Designing a minibinder against a mushroom serine protease inhibitor

The surface this binder covered was a long loop near the C-terminus of a serine protease inhibitor from Agaricales, together with the short stretches of strand and helix around it. The loop was rich in proline and carried both hydrophobic and polar side chains. The binder, 66 residues long, met it with two helices, parts of a sheet and its own loops.

Target sequence: MSLESGPYTIRNGGRAIGRAQREDRSLRPKGVFVLPPDVEPPVFDIEKLDSGNYTIKAKGAPTTQINNLVFALLIEEERAEKWQIVHIPQHGRHKYIIQANDQVNGWVAPEDPEQQILSRPLIIFPSEPPQYPPNEIFEIIPVYN

Starting binder: NLGPLSAEDLKEIENFFKKFDSAEKRREFREAMKKAKRVEKNGVLFYRVEMPDGSVILLPIARLRR

All structures and effects described here came from computation, not from experiment. Each variant was built on the best design so far, called the reference, and compared with it.

The first variant combined L10Y, F29Q and L59K, and its predicted binding strength seemed far lower than the reference's. Binder L10, F29 and L59 had rested against target Q131, I123 and F125, respectively, but the variant could not be placed reliably. Putting polar side chains against the hydrophobic I123 and F125 may have been costly, though no substitution was tested alone.

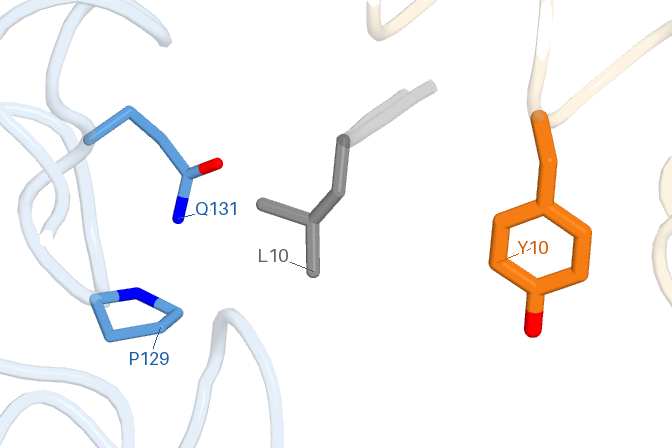
L10Y overlaid near target P129 and Q131, with the old side chain gray, the new one orange and target residues blue. Here and below, any dashes link polar atoms that lie close in one sampled model; the text follows the consensus of the predictions, so the two can differ.

With P4I, L5I and F29P present, the binder's hold was predicted to loosen sharply. Binder P4 had grazed target E128, L5 had made a backbone hydrogen bond to it, and F29 had covered target I123. No dependable binding mode remained. A proline at position 29 could well have disrupted the second helix.

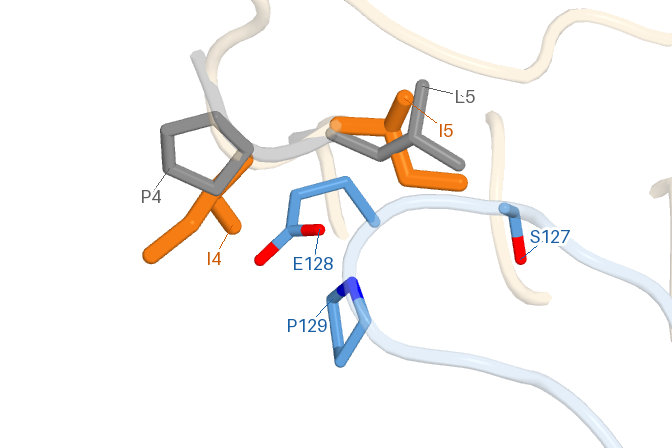
P4I and L5I overlaid near target S127, E128 and P129.

I'd call the set G3E, L10Q and I13L a predicted winner, and it became the reference. Binder position 3 still only brushed target E128, and L13 kept the isoleucine's contacts with target F125 and Q131. Position 10 shifted from target Q131 to P129, while binder K18 picked up target P134. Leucine suits a helix better than isoleucine does, which may have helped, but the credit belonged to the trio.

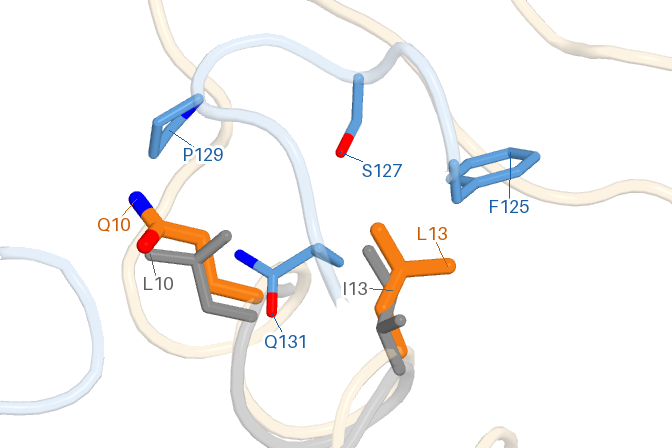
I13L and L10Q beside target F125, S127, P129 and Q131.

Together, E3R, L13H and F17Y hurt predicted binding badly, leaving no trustworthy placement. Binder E3 had been peripheral, but L13 and F17, on the first helix, had both lain against target F125 and Q131, with F17 also reaching I123 and P133. The new polar groups probably fitted this largely hydrophobic patch poorly.

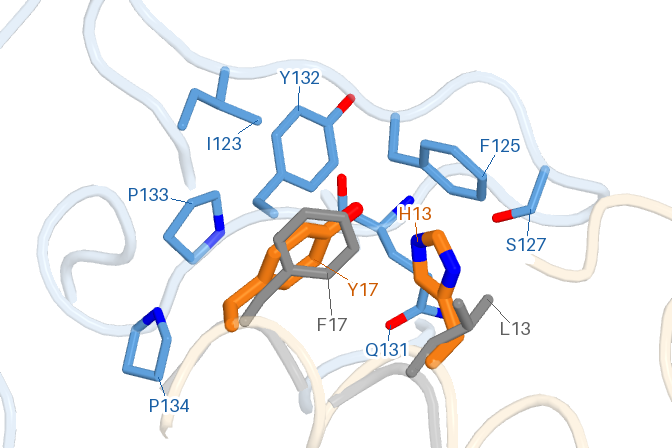
F17Y and L13H overlaid near target I123, F125, Q131 and P133.

For P4E, L5Q and R26H, computed binding strength seemed far below the reference's, and the arrangement of the complex was uncertain. Binder P4 and L5 had sat by target E128. R26, on the second helix, had done much more: it lay against target V108 and I123, hydrogen-bonded to N135 and the P121 backbone, and formed a salt bridge with E136. A shorter, mostly neutral histidine would struggle to replace all that.

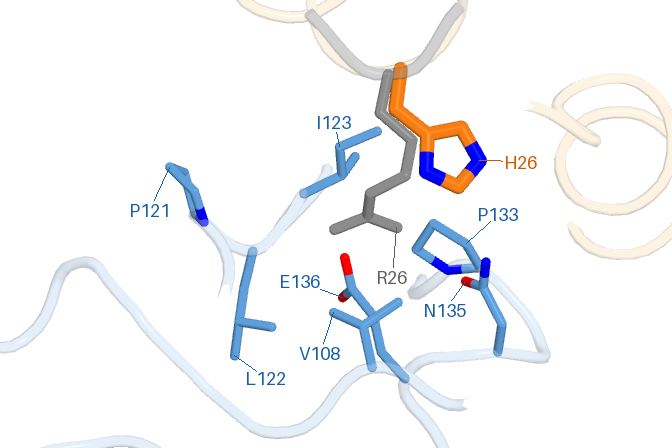
R26H overlaid near target V108, P121, I123, N135 and E136.

Given R26V, L59F and I61F, the modelled grip weakened greatly, with no convincing fit. Valine could supply none of R26's side-chain hydrogen bonds. On the binder's third strand, L59 had touched target F125, and I61 had touched S127 while pairing its backbone with E128. Two bulkier rings may also have crowded that strand.

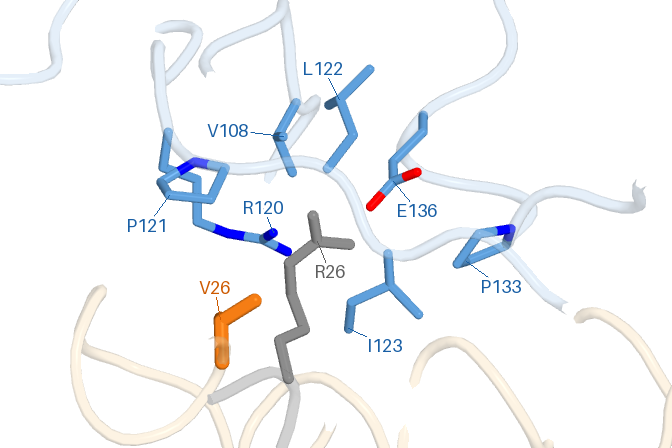
R26V near target V108, P121, I123 and E136.

I'd rate E3D, R30N and M33K a heavy predicted loser. Binder E3 had hardly met target E128, whereas R30 had leaned on target P121 and I123, and M33 on F125. The variant found no reliable position, perhaps because asparagine lacked arginine's reach and lysine brought a charge to a hydrophobic contact.

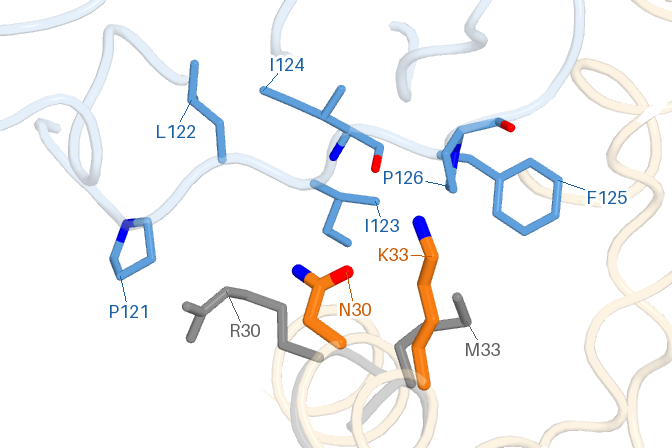
R30N and M33K overlaid near target P121, I123 and F125.

The combination of L13F, F29M and R30V did great harm to predicted binding, and its placement was unresolved. All three binder positions had bordered the target stretch from P121 to F125. The replacements were all hydrophobic, so size and shape presumably mattered as well as greasiness.

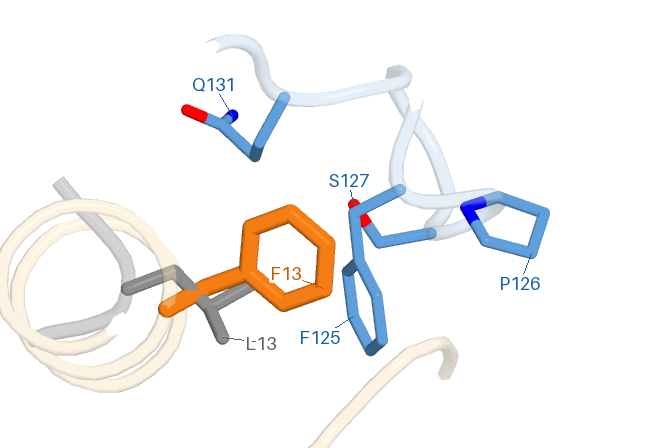
L13F overlaid near target F125, P126, S127 and Q131.

Predicted binding strength for F20L seemed higher than the reference's, and the substitution was carried forward. In the binder loop between the helices, leucine kept the phenylalanine's contact with target I123 but lost a backbone hydrogen bond to N135. Binder D21 gained a backbone hydrogen bond to target R120, L5 reached S127, and E14 replaced K18 against P134. Binder Q10 left target P129, and R26 lay less closely against E136. The smaller side chain may have let the binder settle differently, though these trades gave no single explanation.

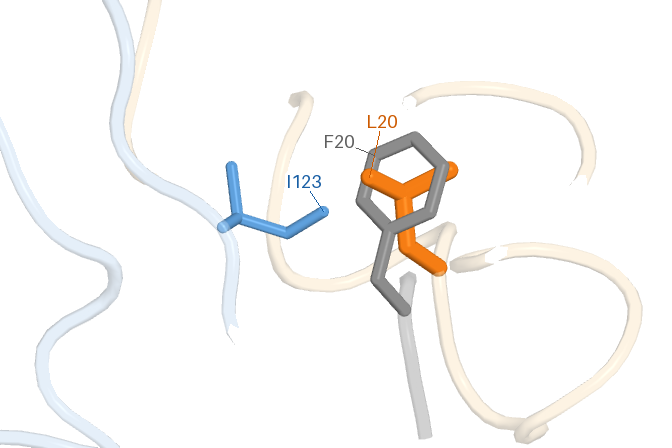
F20L overlaid beside target I123.

With S22D, R27V and A62R, the hold was expected to slacken a great deal. Binder S22 had skimmed target R120 and R27 had rested on P121, but neither replacement kept a stable contact. Position 62 moved from the edge of target E128 to the fringes of Q103 and I124. The whole binder sat differently, so these shifts could not be assigned to individual substitutions.

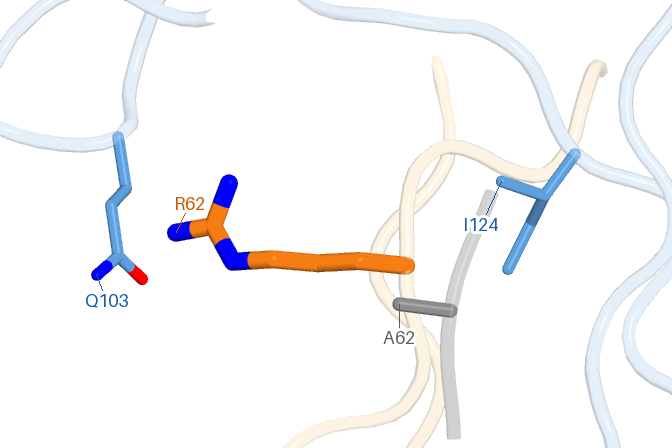
A62R overlaid near target Q103 and I124.

I'd call Q10Y a predicted loser, by a plain margin. Tyrosine turned the glutamine's glancing contact with target Q131 into a fuller one, while binder R27 lost touch with target P121. That exchange did not clearly explain the decline.

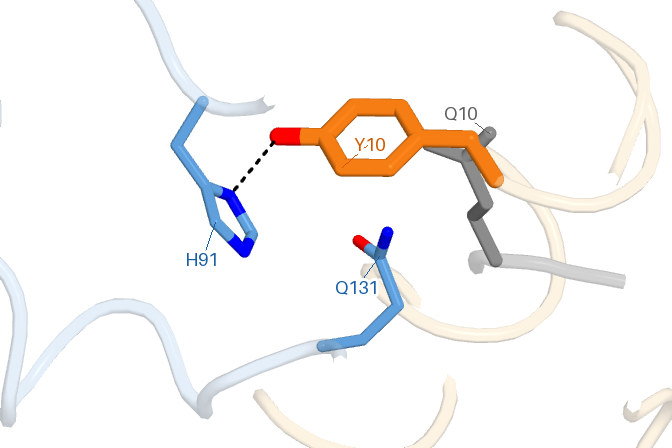
Q10Y beside target H91 and Q131.

Q10Y joined by L20V and D21S helped predicted binding, and this variant became the reference. Binder Y10 now lay against target Q90, P129 and Q131 and hydrogen-bonded to H91 and the P130 backbone. V20 touched target I123 more lightly than leucine had. S21 traded the backbone hydrogen bond to target R120 for one to N135, and also hydrogen-bonded to E111. Aspartate at this position had sat near E111 in the starting design, so serine plausibly replaced repulsion with attraction.

Elsewhere, binder K18 took target P134 back from E14, R26 closed up on E136, F17 exchanged I123 for Q131, and L5 left S127. Since Q10Y alone had fared worse, the tyrosine apparently needed one or both loop substitutions to find its new partners.

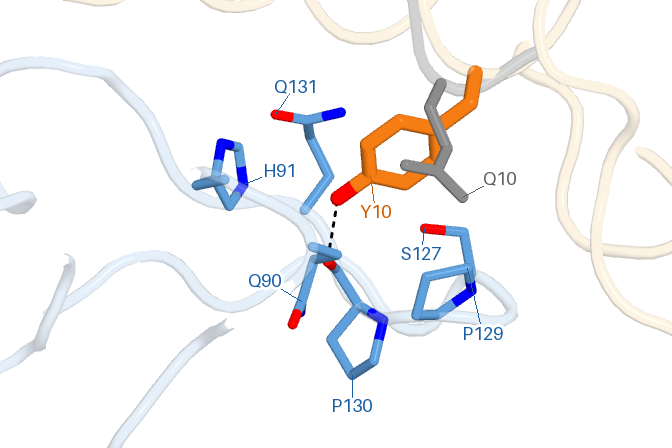
Q10Y overlaid beside target Q90, H91, P129, P130 and Q131.

For K18R, S21W and P60K, predicted binding strength seemed much lower than the reference's, with no credible complex. Binder K18 had touched target P134, and P60 had only skirted F125 and S127. Tryptophan removed the small hydroxyl that served target E111, while the loss of proline may have altered the binder's strand.

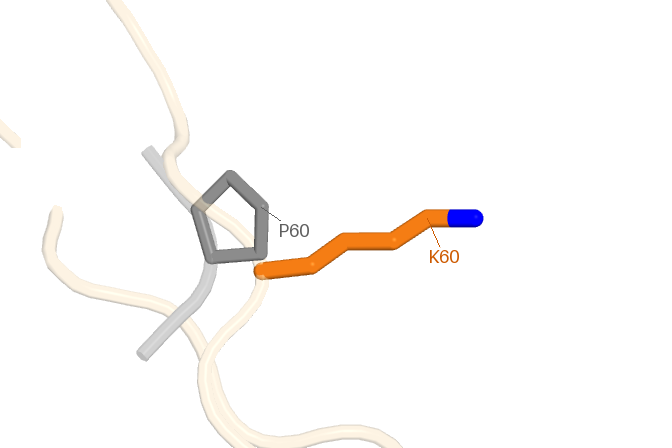
P60K overlaid, with no target residue close enough to be drawn.

Once R26Y was present, the predicted hold loosened drastically and the binder had no settled position. This variant isolated the arginine. Tyrosine could not form the salt bridge to target E136 and was unlikely to reach both P121 and N135. As with histidine and valine, losing a long, positive hydrogen-bond donor was a likely cause.

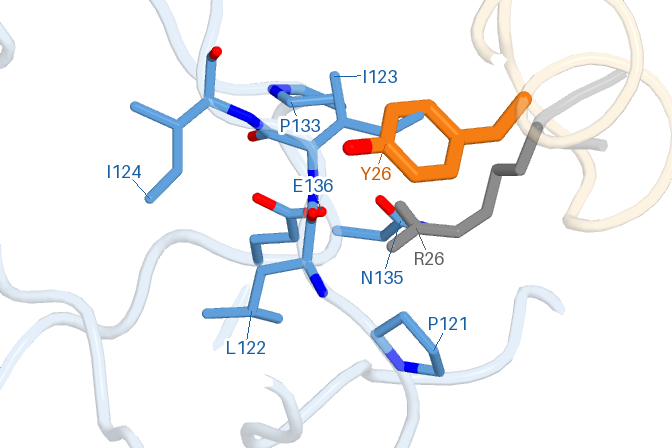
R26Y overlaid near target P121, I123, N135 and E136.

I'd judge A62P a severe predicted loser. Binder A62 had made only faint contact with target E128, yet the variant could not be positioned with confidence. Proline may have distorted the strand where the neighboring I61 paired with the E128 backbone.

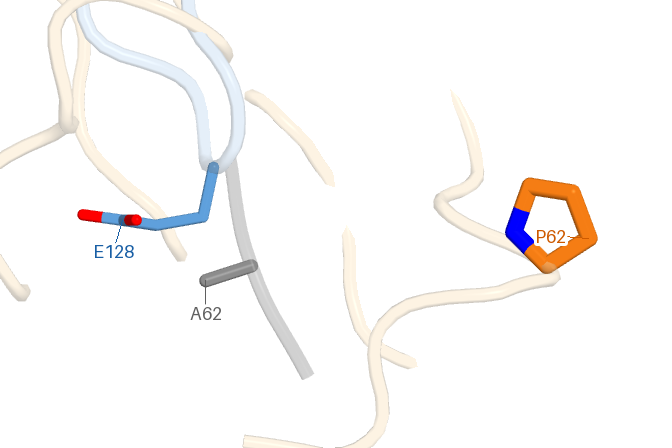
A62P overlaid near target E128.

The K18M change hurt predicted binding greatly, leaving the binding mode in doubt. Binder K18 had simply rested against target P134, something methionine might also have done, so the contacts did not account for the result.

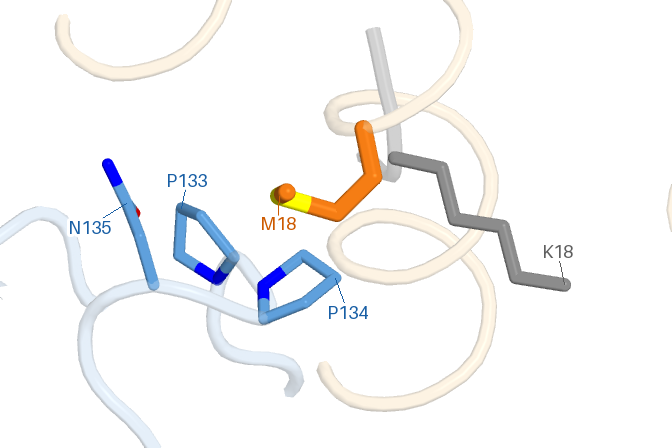
K18M overlaid near target P133, P134 and N135.

The best design overall was the one made by adding Q10Y, L20V and D21S. Relative to the start it carried G3E, L10Y, I13L, F20V and D21S. It was predicted to bind far better, with a confidently modelled interface.

Final binder: NLEPLSAEDYKELENFFKKVSSAEKRREFREAMKKAKRVEKNGVLFYRVEMPDGSVILLPIARLRR

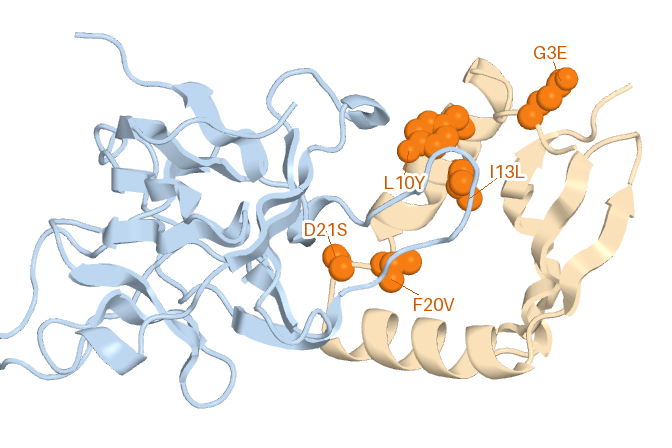
The final complex, with the target pale blue, the binder pale orange and side chains that differ from the start as orange spheres.

For this target, the predictions favored a hydrophobic cover over I123 and F125, supplied by binder L13, F17, F29, M33, Y47 and L59, although the evidence came from grouped substitutions or contacts alone. Around it, they favored arginine at binder position 26 for target P121, N135 and E136, a long side chain at 30, lysine at 18, and backbone hydrogen bonds from L5 and I61 to target E128. Tyrosine at 10, reaching target H91, was favored only in company with the smaller valine at 20 and the serine at 21 that faced target E111. They argued against replacing R26 or K18 and against proline at 62, and more tentatively against proline in the second helix, bulk at 21, and polar or oversized residues in the hydrophobic center.